Scientist: The target is a Roadblock/LAMTOR2 domain-containing protein from unclassified Candidatus Micrarchaeota, possibly a single domain of it: MDSIRVALKEALIALEKGAREIKSCAIIRRDGIMLESTLPLSMGTGPLTKLDLKRGTATVARLGALLANTSDVVSGELGRGNLQQLVVDTPEGKMVLLGAGPEVILLCHVKELTPIVMLNISGACAKIKKILA

The starting design is a 70-residue minibinder: DDVEVFKVGDLEVVIQLKTEKDPKGKDQFPLVLTIIKGGEVIRFRFYFDEPFDPDDQKKAKKVFEKLLKN

Co-folded model of the target and the binder:
Amino acid sequence: MDSIRVALKEALIALEKGAREIKSCAIIRRDGIMLESTLPLSMGTGPLTKLDLKRGTATVARLGALLANTSDVVSGELGRGNLQQLVVDTPEGKMVLLGAGPEVILLCHVKELTPIVMLNISGACAKIKKILA
Amino acid sequence: DDVEVFKVGDLEVVIQLKTEKDPKGKDQFPLVLTIIKGGEVIRFRFYFDEPFDPDDQKKAKKVFEKLLKN
Repeated sequence: MDSIRVALKEALIALEKGAREIKSCAIIRRDGIMLESTLPLSMGTGPLTKLDLKRGTATVARLGALLANTSDVVSGELGRGNLQQLVVDTPEGKMVLLGAGPEVILLCHVKELTPIVMLNISGACAKIKKILA
Repeated sequence: DDVEVFKVGDLEVVIQLKTEKDPKGKDQFPLVLTIIKGGEVIRFRFYFDEPFDPDDQKKAKKVFEKLLKN
């Protein structure tokens, strides 16, 4: 494991230690490649899997990239600025997706989304940006 | 008036453009997409860094109609 991957993994571990509400987290490239994760992420089969059914079973990384790319399409059509965050409420819990650099996304599966949890996630995004800079 | 309700196949879709306050009192502008299928509800909150304008609801409907039909 190279030093960048070690630093990314340490950032995710620190994030989970700082907020017990976080069940798992992953660092994902917008092209759908997972750079690092703490635990297997699962996402419920929701209406967005319908968007991805032609390609077979979606991975967490590919679904995260799809959601980020969908957000960009919506932003472009609405003439809006960049996506700040995406929150998905599912029967299995909440998924939080934030940009952690120009080509990288931080994806978190959380029990409950509180201001303290969001602060920890934002801090991890800043740390990831520095590691990948 | 900031709500669009429509169907795509067996999905009931609700789009809401909202103004909300974060815990610090700063305005946030989520597009809230609610998808209902067979009693299951999944909600997406897309937070953008600029406020919506009056025509954005119809544009959002068009975008999500295309996305959900695929």

Where do they meet?

Colleague: Binder residues 43 to 47 pair, backbone to backbone, with the target strand around Val87. Nearby binder side chains reach the target helix carrying Val74 and Leu78, and the loop at Arg80. All structures and binding effects here are computed, with no experimental test.

Scientist: What do the replacements R43D and F52L do?

Colleague: Binder Arg43 makes a backbone hydrogen bond with target Asp89, and Phe52 rests on target Leu78 and Arg80. Predicted binding is about the same, so the start remains the incumbent. Leucine keeps both contacts. Asp43 keeps the backbone bond but puts like charges together, perhaps offset by a new salt bridge from binder Arg45 to Asp89.

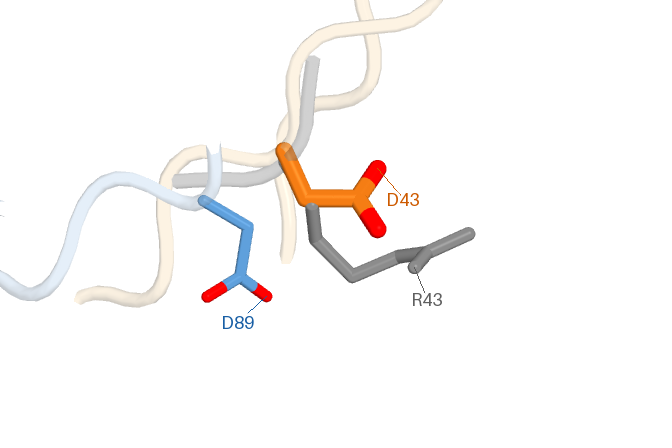
R43D beside target Asp89, with the old side chain gray, the new one orange and target residues blue. Only one of the repeated predictions is pictured each time, with dashes for its possible hydrogen bonds; the discussion ignores those that don't recur across predictions.

Scientist: And F44E with F48L?

Colleague: Binder Phe44 lies against target Leu48, Leu86 and Val88, and Phe48 against target Val74, Ser75, Arg80 and Leu83. This mutant is predicted to bind much more weakly. It has no reliable pose, though a charge among hydrophobic residues is a plausible cause.

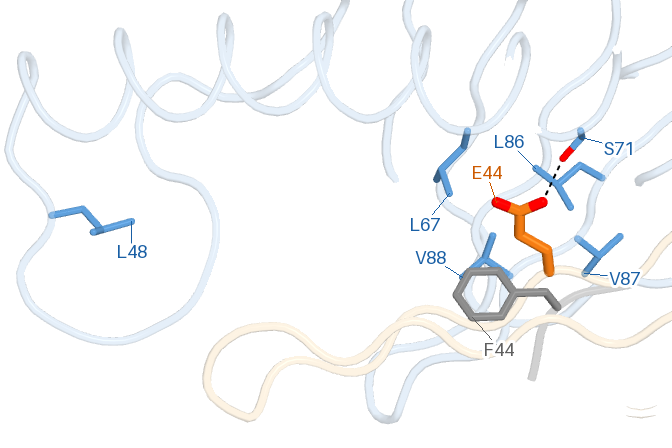
F44E with target Leu48, Leu86 and Val88.

Scientist: How about L11F, I42L and D56A?

Colleague: Binder Leu11 grazes target Lys50, Ile42 contacts target Pro47 and Thr90, and Asp56 forms a salt bridge with target Arg80. The prediction is weaker binding. Phe11 finds target Leu53 and Leu42 finds target Leu51, but alanine cannot form the salt bridge, which may be the cost.

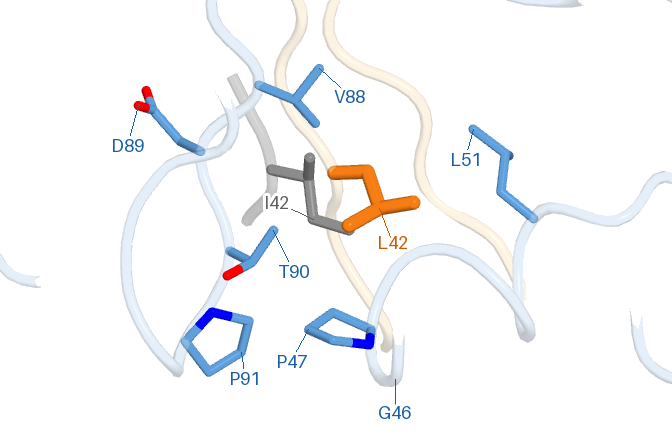
I42L near target Pro47, Leu51 and Thr90.

Scientist: What about D22S and K24L?

Colleague: Neither binder residue has a lasting target contact. The mutant is predicted to bind more tightly and becomes the incumbent. Ser22 stays clear, while Leu24 settles on target Pro115, Met118 and Leu119, a hydrophobic patch that probably suits leucine better than lysine.

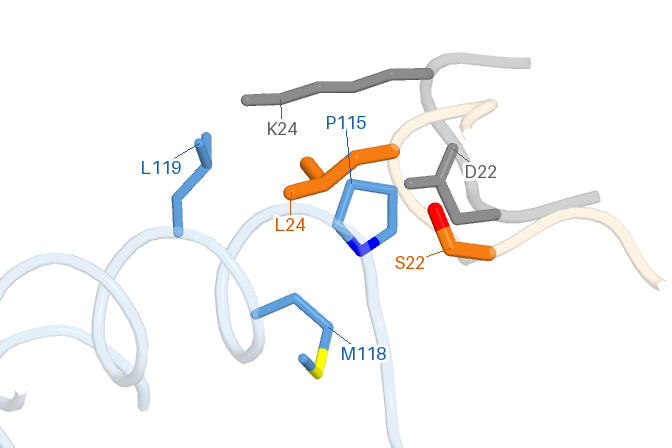
K24L and D22S by target Pro115, Met118 and Leu119, with the old binder laid onto the new pose.

Scientist: Suppose we add F44R and F48S?

Colleague: Binder Phe44 now touches target Leu67, Leu86 and Val88, and Phe48 touches target Ser75, Leu78, Arg80 and Leu83. Much weaker binding is predicted, with no trustworthy pose. Losing both rings presumably removes key packing, though their effects cannot be separated.

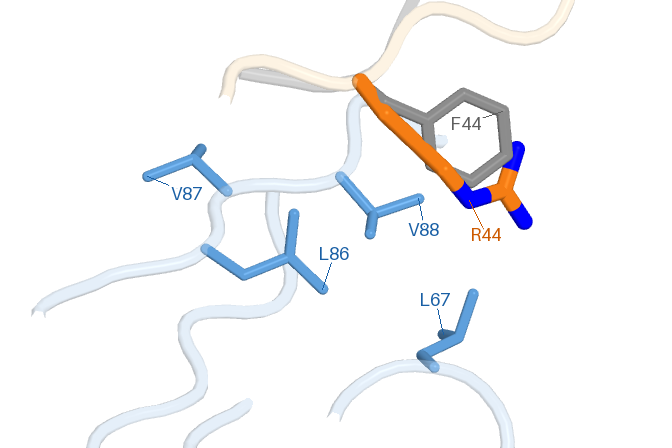
F44R with target Leu67, Leu86 and Val88.

Scientist: And R43K, R45I and F48Y?

Colleague: Binder Arg43 and Arg45 bond to the backbone of target Asp89 and Val87, and Phe48 sits as before. Together these are predicted to tighten binding, giving a new incumbent. Both backbone bonds survive, Ile45 adds packing on Val87, and Tyr48 hydrogen-bonds to target Ser75 while still covering Leu78 and Arg80. Either addition could help.

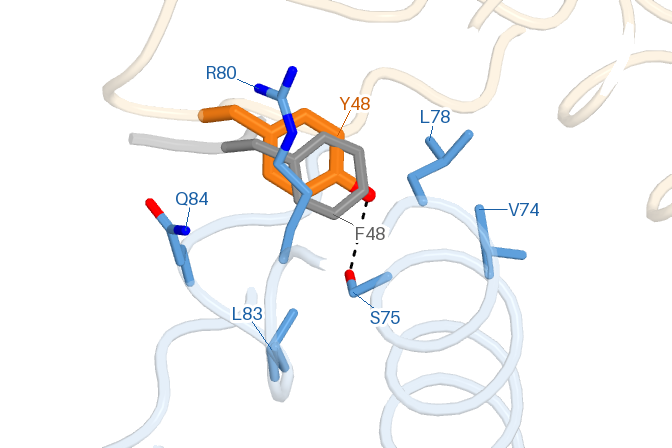
F48Y among target Ser75, Leu78 and Arg80.

Scientist: What happens with F46L, Y48F and V63K?

Colleague: Binder Phe46 contacts target Ser71, Val74 and Leu86, Tyr48 has its Ser75 bond, and Val63 meets target Val74 and Glu77. This mutant is predicted to bind more weakly. Leu46 keeps the same partners, but Phe48 lacks the bonding hydroxyl and Lys63 leaves Val74 for target Val73. Both losses may contribute.

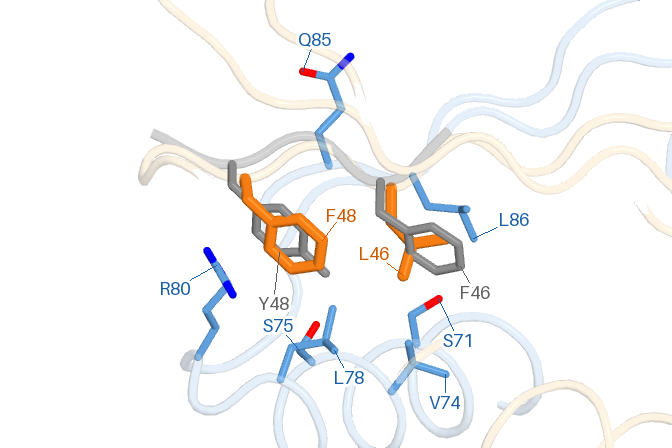
Y48F and F46L near target Ser71, Val74 and Ser75.

Scientist: And Y47Q with K59N?

Colleague: Binder Tyr47 lies across target Gln85 and Val87, and Lys59 leans on target Leu78. Binding is expected to weaken. Gln47 keeps the strand pairing but trades Val87 for target Gln84, and Asn59 scarcely reaches Leu78. Binder Tyr48 and Asp56 also leave Leu78, suggesting poorer hydrophobic coverage.

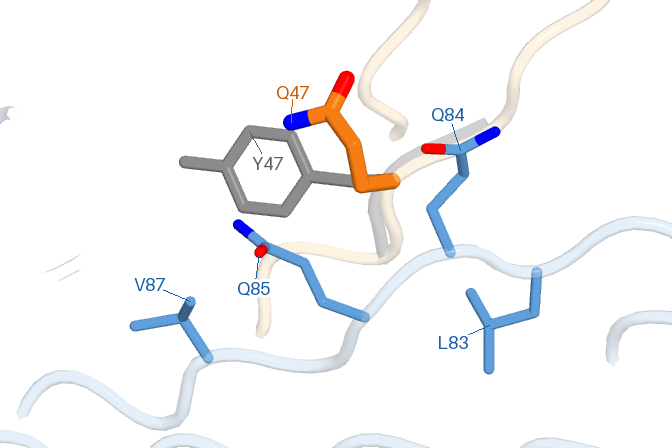
Y47Q beside target Gln84, Gln85 and Val87.

Scientist: How do P23Y and Y48D fare?

Colleague: Binder Pro23 touches target Pro115 and Met118, while Tyr48 spans target Ser75, Leu78 and Arg80. The pair is predicted to bind more weakly. Tyr23 adds a hydrogen bond to target Ser122, and Asp48 gains a salt bridge with Arg80 and a bond to target Gln84. These apparently fail to make up for the ring's packing at 48.

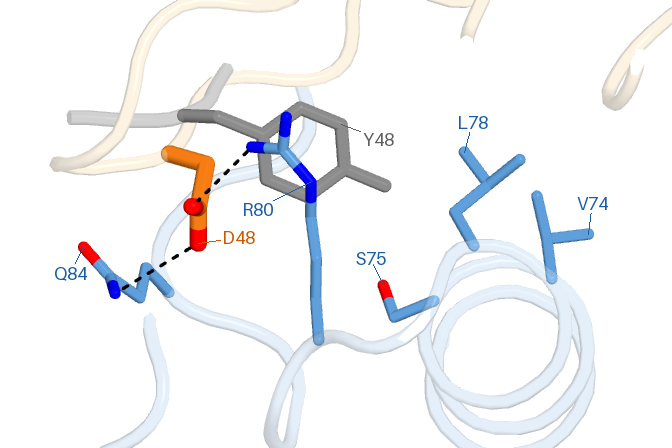
Y48D with target Ser75, Arg80 and Gln84.

Scientist: What of I42L, E50V and L67K?

Colleague: Binder Ile42 contacts target Thr90, Glu50 has a backbone hydrogen bond to target Arg80, and binder Leu67 brushes target Thr70 and Val74. Predicted binding is far weaker. Leu42 keeps Thr90 and Lys67 meets Thr70, but Val50 touches Arg80 without the bond. Binder Tyr48 loses Ser75, Leu78 and Arg80, so the damage may be partly indirect.

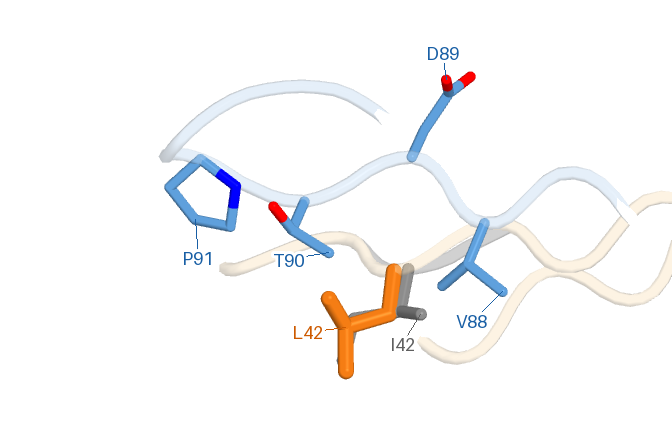
I42L beside target Thr90.

Scientist: And Y48K with D49N?

Colleague: Binder Tyr48 holds its place at target Ser75, and Asp49 has a backbone hydrogen bond to target Gln84. The mutant is predicted to bind much more weakly. The pose shifts, Lys48 retains only target Leu78, and Asn49 merely touches Gln84. Binder Glu50 and Pro51 lose their bonds to target Arg80, whose positive charge may disfavor a nearby lysine.

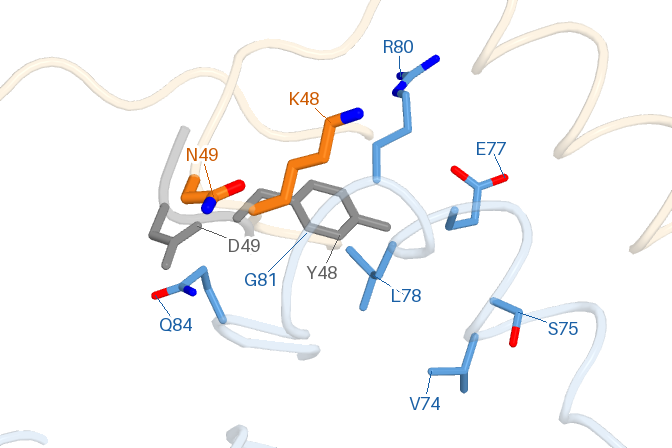
Y48K and D49N near target Leu78, Arg80 and Gln84.

Scientist: What about K43F and L67N?

Colleague: Binder Lys43 pairs with the backbone of target Asp89, and binder Leu67 skims the target helix. Far weaker binding is predicted. Phe43 keeps the pairing and Asn67 grazes target Val73, yet binder Tyr48 again loses its usual partners. Perhaps a polar residue at 67 unsettles the binder's helix, but the contacts don't establish that.

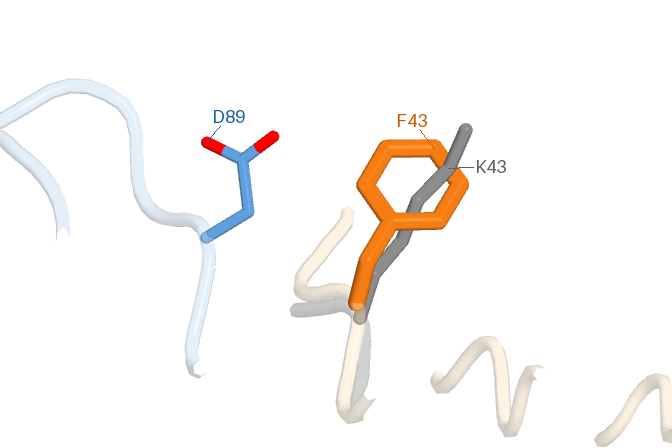
K43F beside target Asp89.

Scientist: And I45S, Y47L and D49N?

Colleague: Binder Ile45 and Tyr47 both cover target Val87, and Asp49 bonds to target Gln84. Predicted binding is essentially unchanged, and the incumbent stays. The Val87 packing and Gln84 bond go, but strand pairing persists at 45 and 47, suggesting that the backbone matters more there. This also points to Y48K as the likelier problem in its pairing with D49N.

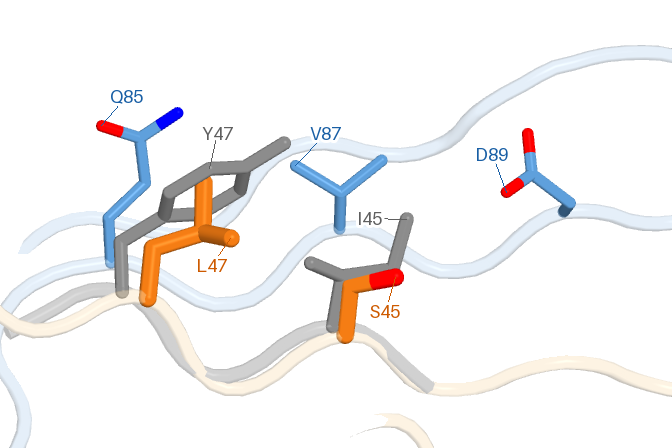
Y47L and I45S along target Gln85, Val87 and Asp89.

Scientist: How about I45L and P51R?

Colleague: Binder Ile45 rests on target Val87, and Pro51 has a backbone hydrogen bond to target Arg80. This one is predicted to bind more weakly. Leu45 keeps its contacts, while Arg51 hardly reaches Arg80, and binder Glu50 and Tyr48 lose their hydrogen bonds. Proline may hold this loop in shape, and arginine may also repel Arg80.

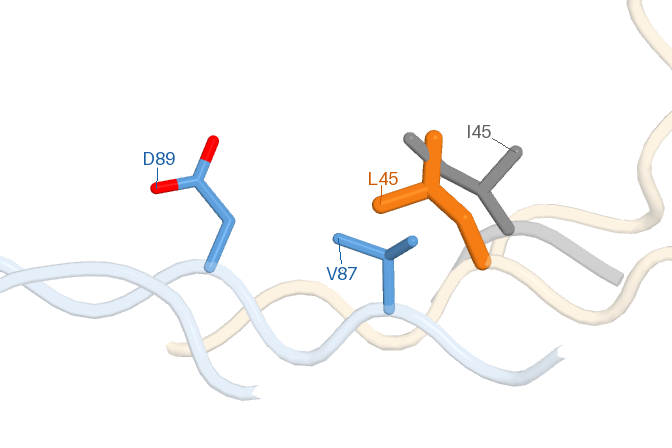
I45L beside target Val87 and Asp89.

Scientist: What do I42L, F44Y and E50L do?

Colleague: Binder Ile42 touches target Thr90, Phe44 touches target Leu67 and Val88, and Glu50 bonds to target Arg80. The prediction is much weaker binding. Leu42 moves to target Pro47, and Tyr44 bonds to the backbone of target Leu48. Leu50 loses the Arg80 bond as binder Tyr48 leaves Ser75 and Leu78. That resembles the E50V mutant, although both include I42L.

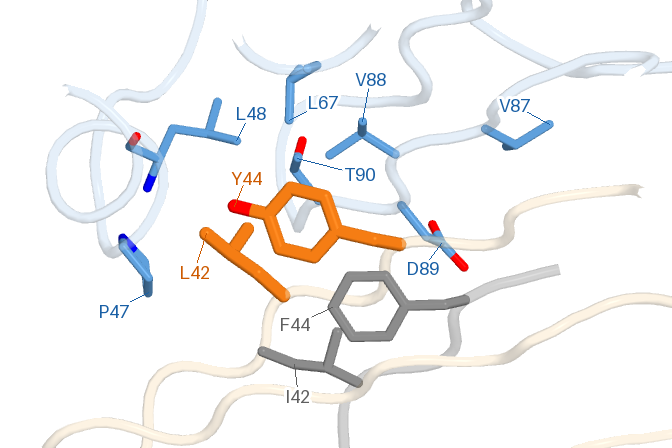
F44Y and I42L near target Pro47, Leu48 and Val88.

Scientist: And P23F, Y47Q and F52Q?

Colleague: Binder Pro23 contacts target Pro115 and Met118, Tyr47 covers target Gln85 and Val87, and Phe52 rests on target Arg80. Binding is predicted to weaken. Phe23 reaches target Leu119 while binder Leu24 loses it, Gln47 leaves Val87, and Gln52 stays on Arg80. Binder Tyr48 comes off target Leu78, a possible cause that no single replacement clearly explains.

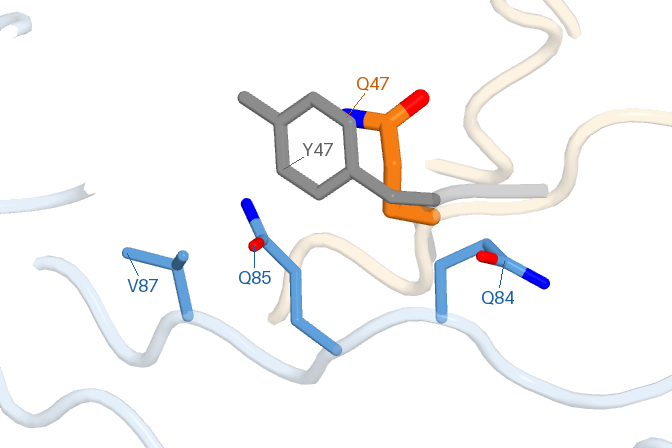
Y47Q with target Gln84, Gln85 and Val87.

Scientist: What about E40R and E65I?

Colleague: Neither binder glutamate has a persistent target contact. This mutant is predicted to bind more tightly and takes over as incumbent. Arg40 lies against target Pro91 and forms a salt bridge with target Glu92. Ile65 stays clear of the target, so the charge reversal at 40 is the likelier reason, though it is never tried alone.

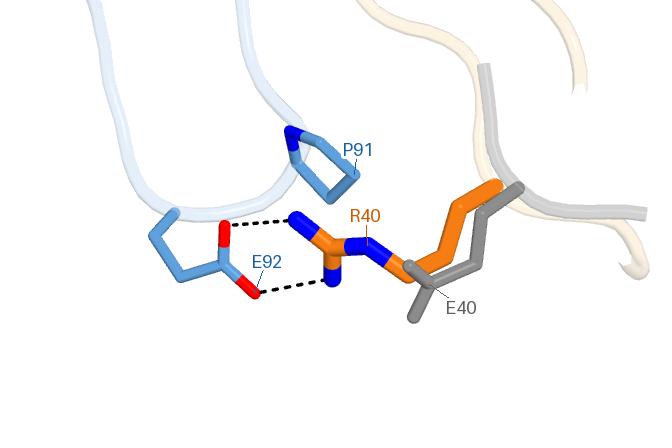
E40R beside target Pro91 and Glu92.

Scientist: Which design is best overall?

Colleague: That one, carrying D22S, K24L, E40R, R43K, R45I, F48Y and E65I: DDVEVFKVGDLEVVIQLKTEKSPLGKDQFPLVLTIIKGGRVIKFIFYYDEPFDPDDQKKAKKVFIKLLKN

It is predicted to bind much more tightly than the start. Its modeled interface is confident, although Leu24's earlier contacts are not among the steady ones.

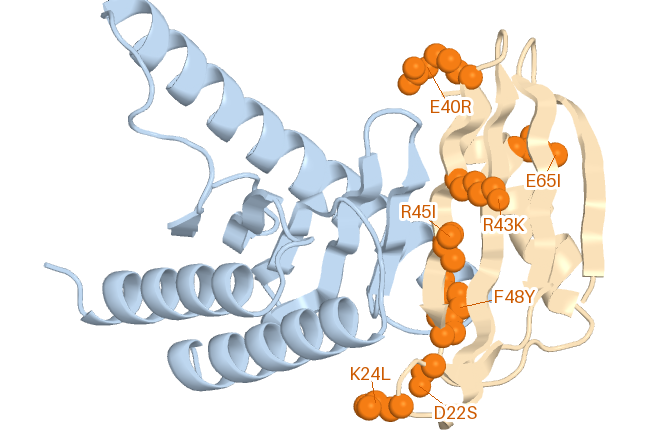
The final complex, with the target pale blue, the binder pale orange and side chains that differ from the start as orange spheres.

Scientist: So what does this target want from a binder?

Colleague: The predictions favor a strand pairing with target Gln85, Val87 and Asp89 through binder positions 47, 45 and 43, where side chains have some freedom. Between them, they favor phenylalanines at 44 and 46 against the hydrophobic surface, followed by tyrosine at 48 to cover target Leu78 and bond to Ser75. Binder Glu50, Pro51 and Asp56 hold target Arg80. At the edges, the favored choices are arginine at 40 facing target Glu92 and leucine at 24 near target Pro115.

They disfavor charged residues at binder 44 or 48, glutamine at 47, hydrophobic replacements at 50 and polar ones at 63 or 67. Since replacements always come in groups, each assignment is an inference. The recurring lesson is that new contacts elsewhere rarely compensate for dislodging the tyrosine or loosening the hold on Arg80.